# A helical minibinder against a DUF2691 protein

A cysteine marked this binding site, sitting in a loop of the target with an aspartate right beside it. The target was a DUF2691 domain-containing protein from Exiguobacterium, and its partner was a minibinder of 65 residues.

Here is the target: MKNRNYSVFIRQLSYDKVERGDSMSLRGVSFEIPNESGRILIDILSAIELKAYDWFLRNFDFPIQTMDGELYDSLEEFSVDQNVTGRELAKWLRGPSNYLIFAELFAFQSGQTEEVGMTYEWFQESNCHIAILIYDCTYVDIYCKEQHVSEAFYENAVKRGYTRIEWVTDDNDPRTRLSV

And here is the starting binder: KTEEEEIRADTKYKLRMKKKYLKKTQTQLNDIKDSNSKKDIEQKKLYKFIIKVAKRRIKKAEAQL

Predicted structure:
Amino acid sequence: MKNRNYSVFIRQLSYDKVERGDSMSLRGVSFEIPNESGRILIDILSAIELKAYDWFLRNFDFPIQTMDGELYDSLEEFSVDQNVTGRELAKWLRGPSNYLIFAELFAFQSGQTEEVGMTYEWFQESNCHIAILIYDCTYVDIYCKEQHVSEAFYENAVKRGYTRIEWVTDDNDPRTRLSV
Amino acid sequence: KTEEEEIRADTKYKLRMKKKYLKKTQTQLNDIKDSNSKKDIEQKKLYKFIIKVAKRRIKKAEAQL
């Protein structure tokens, strides 16, 4: 079942829109991931149909981990900023165990990629549907054009036992730029 | 209000956060420095890698100021 904070927050958003004629716009969701190796990025992305999007990948620190626990530099596929299909991304994320230190991912509906900007204003005005910012091995901020996509990430975070799961709104977002 | 001023302010904010996380990670590494358990040996390798990455990013950000 849905988290209690989730249900209360969604009702409050609907109430505020009706009573005040005002938009307390939901920007997305934030949460903390465990500080450990694994395949956490594919786990986060399991909230959506990742293959349905085209992606821009930027600014990764995403070392791979060998079976004996050693960490090596990121796979070559993550060493440059680039556009990739959702199918390519899914293939790469099934690779070796890894450690998620920093990453920036931007999702576009298939065929609608464009140059990725640096601000929430750019995100709102662009064809980008999902922006995912991961930093300091711990923090995940996800921006979504559509409320139901934010809800999917929230519910997945609850299911996986991530912590400090919070809605990101116009009123509480301290971030000025979409980069880490 | 210039774009340059906004970028500089954002860089300083990110620097402050990264330095805080670096210090936290260095403390965590120090807390287990003398442990020889298999779990802590692996954890020390992870903390050392994180420290390396954080220092690199801090250095890059400082160069932009």
């Amino acid at each position: 079942m849905k988290n209690r904070n989730y249900s209360v927050f969604i009702r409050q958003l609907s109430y505020d829109k009706v009573e005040r004629g005002d938009s307390m716009s939901l920007r997305g969701v934030s949460f903390e991931i465990p500080n450990e190796s694994g395949r956490i990025l594919i786990d986060i992305l399991s909230a959506i149909e990742l293959k349905a999007y085209d992606w821009f990948l930027r600014n990764f620190d995403f070392p791979i981990q060998t079976m004996d626990g050693e960490l090596y530099d990121s796979l070559e596929e993550f060493s440059v900023d680039q556009n990739v299909t959702g199918r390519e991304l899914a293939k790469w994320l099934r690779g070796p165990s890894n450690y998620l230190i920093f990453a920036e991912l931007f999702a576009f509906q298939s065929g609608q990629t464009e140059e990725v900007g640096m601000t929430y204003e750019w995100f709102q005005e662009s064809n980008c549907h999902i922006a995912i910012l991961i930093y300091d091995c711990t923090y995940v901020d996800i921006y979504c054009k559509e409320q139901h996509v934010s809800e999917a990430f929230y519910e997945n975070a609850v299911k996986r036992g991530y912590t400090r799961i919070e809605w990101v709104t116009d009123d509480n977002d301290p971030r000025t730029r979409l980069s880490v | 209000k210039t774009e340059e001023e906004e970028i500089r302010a954002d860089t300083k904010y990110k620097l402050r956060m990264k330095k805080k996380y670096l210090k936290k990670t260095q403390t965590q590494l120090n807390d287990i420095k003398d442990s020889n358990s298999k779990k802590d040996i692996e954890q020390k390798k992870l903390y050392k890698f994180i420290i390396k990455v954080a220092k690199r990013r801090i250095k890059k950000a400082e160069a932009q100021l």

Every structure and every binding outcome here came from prediction, and nothing was measured.

The binder met the target with two helices. On the first, Asp10 hydrogen-bonded to the target's Thr176, Lys14 to its Ser179, and Tyr21 to its Asn35 and the backbone of its Asp136. On the second, Leu46, Phe49, Ile50 and Val53 formed a nonpolar stripe across the target's Pro63, Leu71, Tyr99, Ile101, Phe102 and that cysteine, Cys137. Charges flanked the stripe, with the binder's Lys45 pairing with target Glu70, and its Arg56 and Arg57 with target Asp61.

Each step made one edit to the best design so far, which I'll call the current lead.

## The second helix, from Leu46 to Arg56

The first step evaluated L46M, and this binder was predicted to bind more strongly than the starting design. Leucine had rested against the target's Leu71 and Tyr99, and methionine did the same. A longer, more flexible side chain may have settled more comfortably in that setting, but the contacts themselves did not explain the gain. The Met46 design became the current lead.

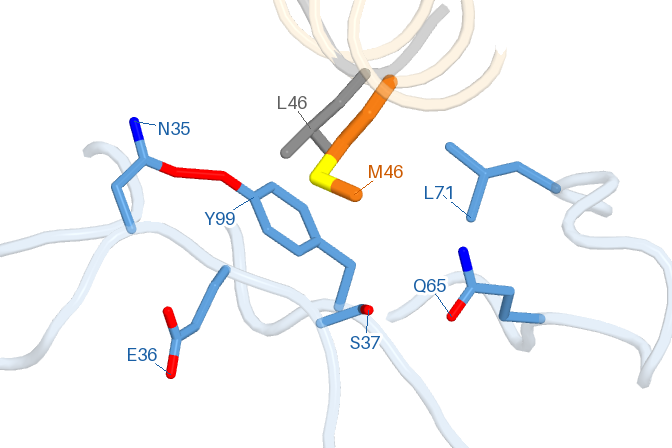
L46M is shown with the old side chain in gray, the new one in orange, and target residues including Leu71 and Tyr99 in blue. The close-ups each come from a single predicted structure, whose polar contacts are dashed; the discussion ignores those that don't recur across predictions.

When R56V was made in that lead, predicted binding went down sharply. The binder's Arg56 had formed a salt bridge with target Asp61, whereas valine, short and uncharged, found no lasting partner. Valine also branches close to the backbone, which suits a helix poorly and may have added to the cost. The edit was dropped.

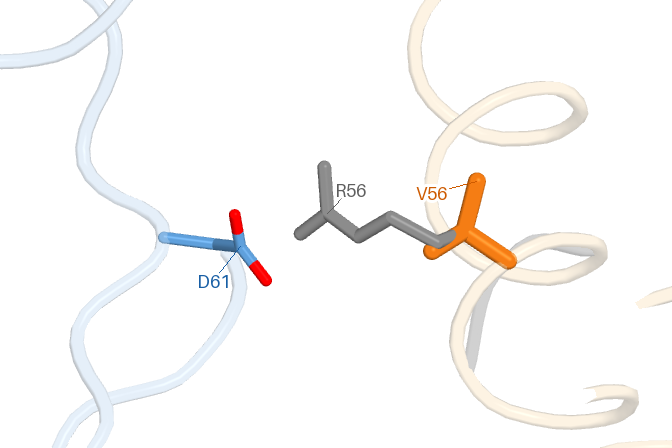
R56V is shown with the target's Asp61.

With R56Q in place, the current lead was expected to remain the better binder. Glutamine also gave up the salt bridge to target Asp61 and made no stable contact in return. The penalty was smaller than with valine, perhaps because glutamine sits more easily in a helix, but arginine stayed.

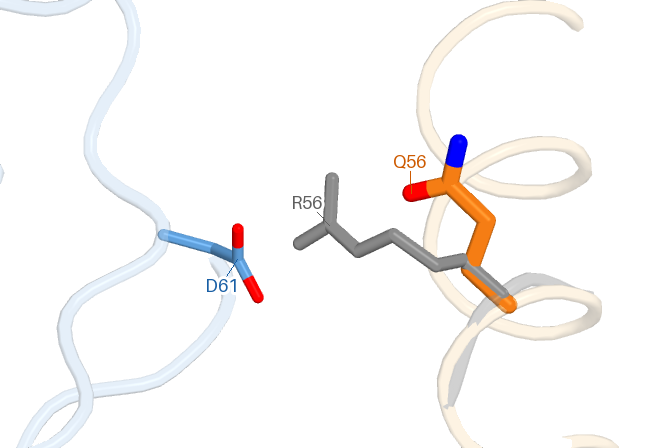
This close-up shows R56Q and target Asp61.

The next step evaluated R56K, and this binder was modelled as binding far more weakly than the current lead. Lysine kept the positive charge, yet it held on to neither Asp61 nor anything else on the target, and it was not kept. My inference is that, in this version of the interface, charge could not stand in for arginine's reach and its broad hydrogen-bonding tip. The contacts did not show why lysine fared worse than glutamine.

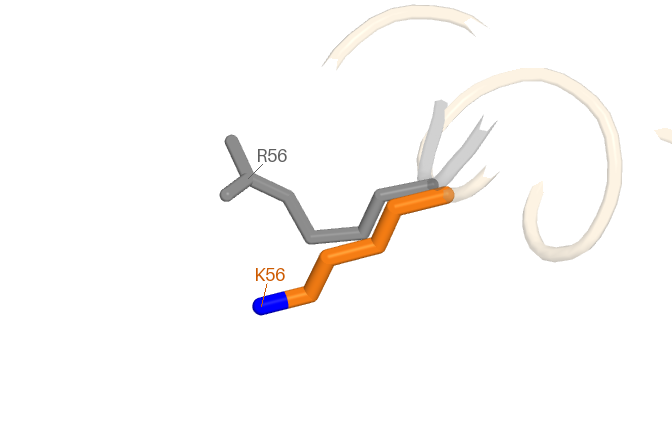
R56K is shown with the old binder laid onto the new pose, and no target residue near enough to draw.

## The first helix

When K18M was made, computed binding fell a long way. The binder's Lys18 had lain against target Phe102, while methionine left that ring and only grazed target Asp136. You might think a nonpolar side chain would suit a phenylalanine, but lysine offers a hydrocarbon stem too, and its charge may have been useful on a surface rich in aspartates. Lys18 was retained.

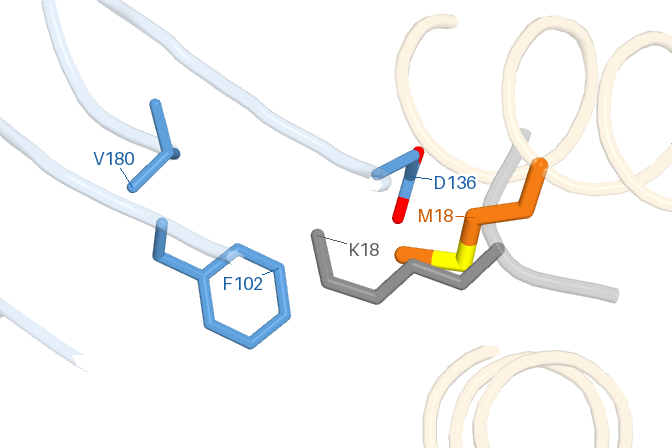
K18M appears with the target's Phe102, Asp136 and Val180.

Had K14H gone ahead, the predictions said, it would have given a weaker binder than the current lead. The binder's Lys14 had hydrogen-bonded to target Ser179 and leaned on Val180, whereas histidine merely brushed target Arg175. Elsewhere, binder Thr11 gained a hydrogen bond to target Arg177 and binder Arg57 gained one to the backbone of Val180, while binder Ile7 lost its contact with Arg177. Those gains apparently did not make up for what the longer lysine had provided.

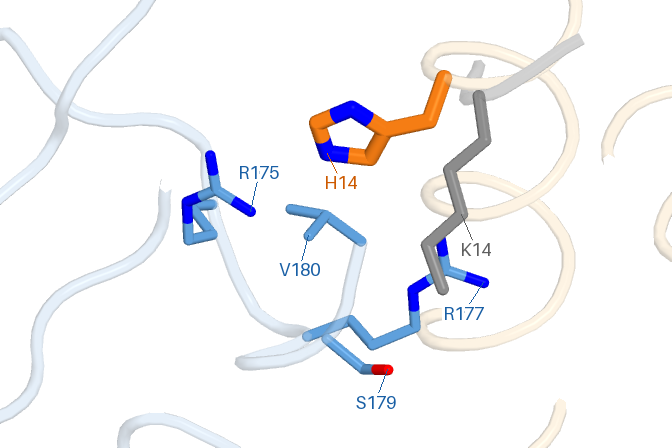
K14H is drawn with the target's Arg175, Arg177, Ser179 and Val180.

## Around the target's Asp68 and Glu70

The following step evaluated E42K, and this binder was predicted to bind about as strongly as the current lead. Glu42, on the binder's second helix, had made only glancing contact with target Asp68, and lysine settled against target Gly69. Reversing a negative charge near an aspartate sounds attractive, but no salt bridge appeared, and the edit was not carried forward.

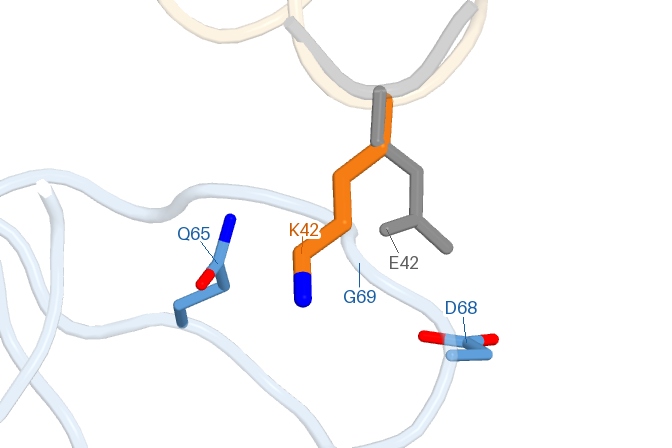
This view shows E42K with the target's Gln65, Asp68 and Gly69.

When K45Y was made, modelled binding stayed put. The binder's Lys45 had both touched target Glu70 and formed a salt bridge with it. Tyrosine kept the touch without the charge pairing, and binder Arg57 picked up a hydrogen bond to the backbone of target Val180. Either this salt bridge was worth little or the other changes offset its loss. The lead kept Lys45.

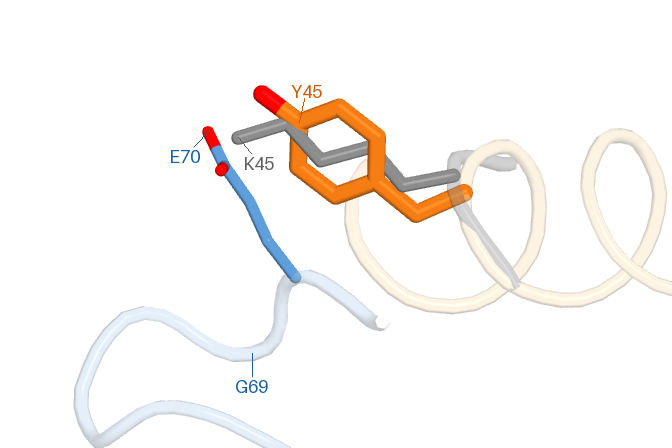
K45Y is shown with the target's Gly69 and Glu70.

## The arginines facing the target's Asp61

With R57T, the current lead was predicted to be the better binder by a wide margin. The binder's Arg57 had hydrogen-bonded to both the side chain and the backbone of target Asn59, paired with Asp61 and lain against Phe102. The threonine variant could not be placed reliably on the target, so I can't describe its contacts. Presumably such a short, neutral side chain could not take over those jobs.

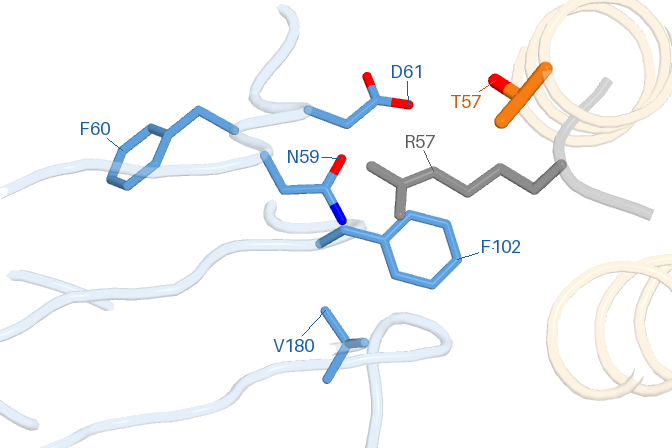
R57T appears with target residues including Asn59, Asp61 and Phe102.

Another step evaluated R56T, and this binder was computed to bind much more weakly than the current lead. The salt bridge to target Asp61 disappeared, threonine found no steady replacement, and the binder shifted. Its Glu6 backbone now hydrogen-bonded to target Thr176, and its Tyr13 hydrogen-bonded to target Tyr135 and touched Pro174. Meanwhile its Lys18, Tyr21 and Phe49 lost contacts with the target's Phe102, Asp136 backbone and Pro63, respectively. Like valine, threonine branches near the backbone, which may have compounded the loss of the bridge. The lead kept both arginines.

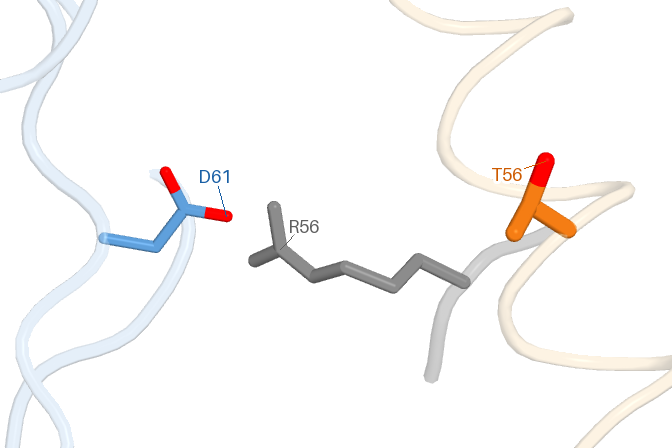
R56T is drawn with the target's Asp61.

## Beside the target's Asn35, Tyr99 and Cys137

When I50Q was made, in a lead that carried only L46M, predicted binding went up greatly. The binder's Ile50 had offered only nonpolar contact to the target's Tyr99 and Cys137. Glutamine preserved that contact and added hydrogen bonds to the target's Asn35, Tyr99 and Asp136 backbone.

Other binder residues adjusted too. Tyr21 gave up its own hydrogen bonds to target Asn35 and Asp136 and came to rest against target Tyr135 and Tyr139. Gln43 gained a hydrogen bond to the backbone of target Asn35, and Lys18 left target Phe102. The likely lesson is that this part of the stripe faced polar groups, which an amide could satisfy and isoleucine could not. The L46M/I50Q design became the current lead.

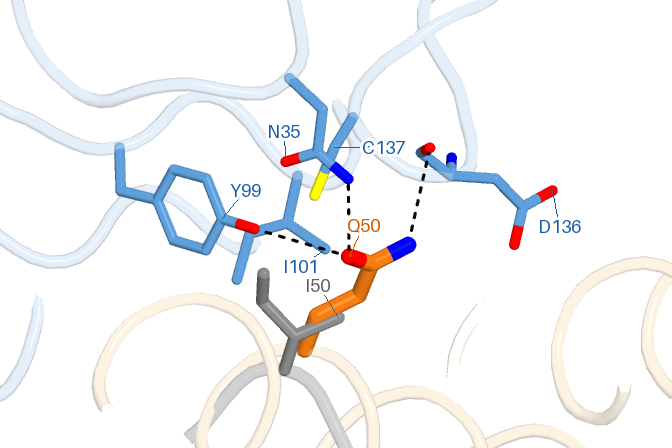
This close-up shows I50Q with the target's Asn35, Tyr99, Ile101, Asp136 and Cys137.

With Y47L, the current lead was predicted to remain by far the better binder. The binder's Tyr47 had only skimmed the target's Asn35 and Tyr99, and leucine skimmed Asn35 alone. Binder Lys18 returned to target Phe102 and binder Met46 reached target Glu36, while binder Tyr21 lost target Tyr135. Such modest changes did not readily explain so large a drop, though the ring may have helped to position its neighbours. Tyr47 stayed.

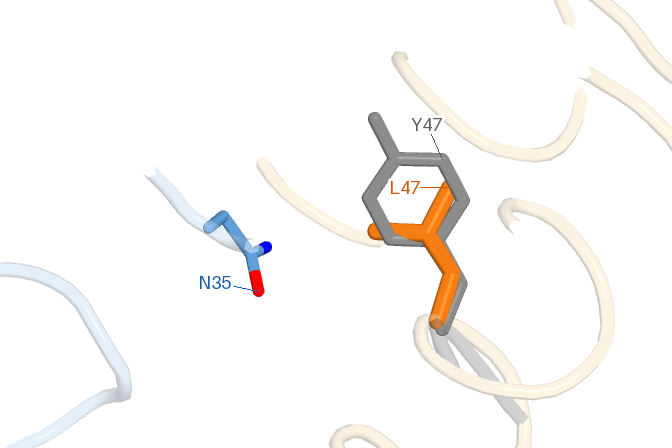
Y47L is shown with the target's Asn35.

The next step evaluated M46L, and this binder was predicted to bind more strongly than the current lead. The binder's Met46 had been touching the target's Ser37, Leu71 and Tyr99, with its backbone hydrogen-bonded to Tyr99. Leucine kept all of that and also reached target Glu36. Notice that this undid the first edit: methionine was favoured alongside Ile50, and leucine alongside Gln50. The two positions lay about a helical turn apart, so one plausibly altered the fit of the other. Leu46 was carried forward.

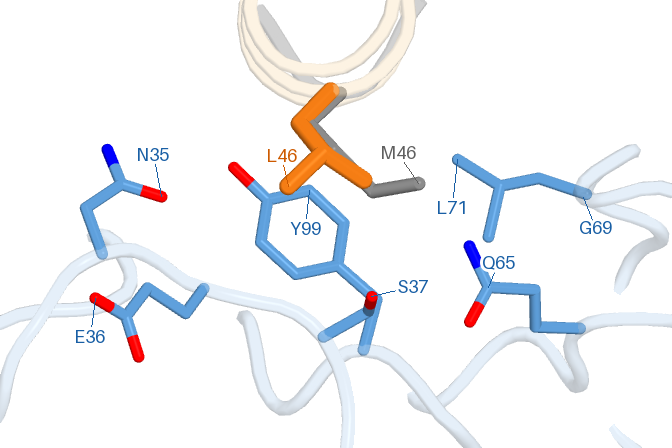
M46L appears with target residues including Glu36, Ser37, Leu71 and Tyr99.

## Along the target's stretch from Asp61 to Asp73

When R56K was made in this lead, expected binding stayed about level. As before, lysine lost the salt bridge to target Asp61 and found no lasting contact, but this time there was no clear penalty. Perhaps the hydrogen bonds around the binder's Gln50 had made the interface less dependent on that bridge. With nothing gained, Arg56 remained.

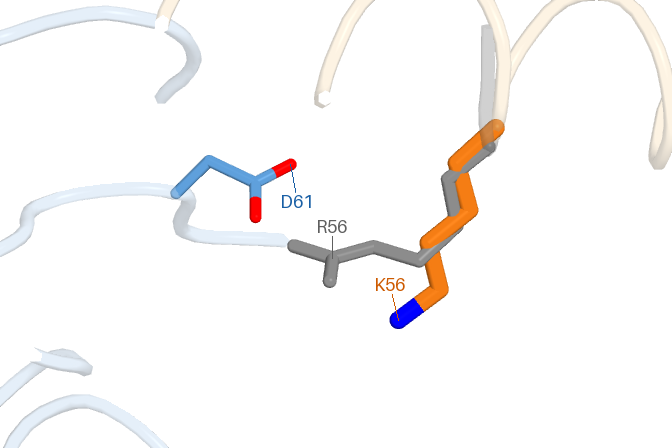
This view shows R56K and the target's Asp61.

With F49Y, the current lead was matched in predicted binding. The binder's Phe49 had nestled against the target's Pro63, Leu71 and Ile101, and tyrosine kept those contacts while adding a hydrogen bond to target Asp73. That bond may only have repaid the cost of taking both groups away from water. The edit was not adopted.

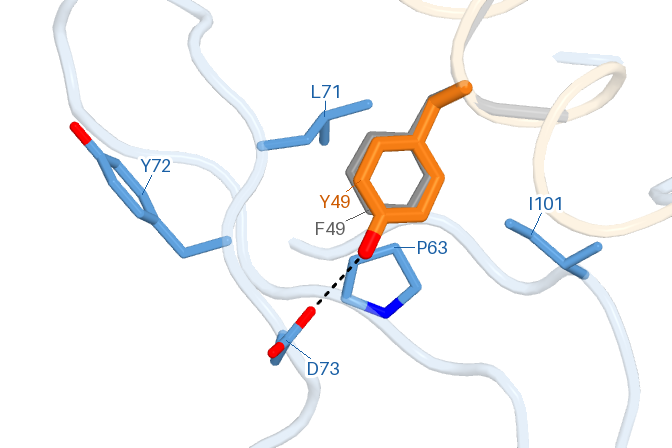
F49Y is drawn with the target's Pro63, Leu71, Tyr72, Asp73 and Ile101.

## The interface as a whole

The best design overall was the one left by M46L, and it differed from the start by I50Q alone. It was predicted to bind far more strongly than the starting binder, and its interface was modelled with confidence.

Here is its sequence: KTEEEEIRADTKYKLRMKKKYLKKTQTQLNDIKDSNSKKDIEQKKLYKFQIKVAKRRIKKAEAQL

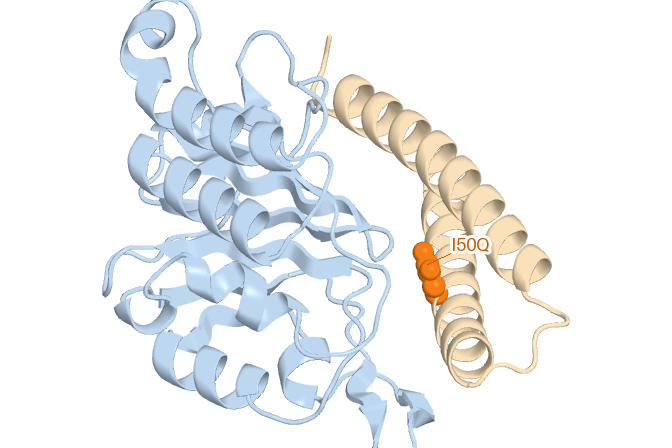
The whole final complex is shown with the target in pale blue, the binder in pale orange, and the side chain changed by I50Q as orange spheres.

So what did this target want? The predictions favoured a second helix with Gln50 at its centre, hydrogen-bonding to the target's Asn35, Tyr99 and Asp136 backbone while still covering Cys137. Around it they favoured nonpolar binder side chains: leucine at 46 against target Leu71 and Tyr99, and either aromatic ring tried at 49. Val53, never edited, covered target Ile101 and Phe102. They also favoured keeping the binder's Arg57 against target Asn59, Asp61 and Phe102, and its Tyr47 despite that residue's slight contact. Arginine was the safest choice at 56, where lysine was tolerated only once Gln50 was present.

On the binder's first helix, the predictions preferred lysine at 14 and 18, although both were tested only before I50Q. Ile7, Asp10 and Tyr21 supplied further contacts whose value went untested. Binder positions 42 and 45 accepted the edits tried there without benefit. What the predictions advised against was putting short, branched residues in place of the arginines facing target Asp61, trading Tyr47 for leucine, or assuming that a side chain preferred in one setting would still be preferred after its neighbour changed.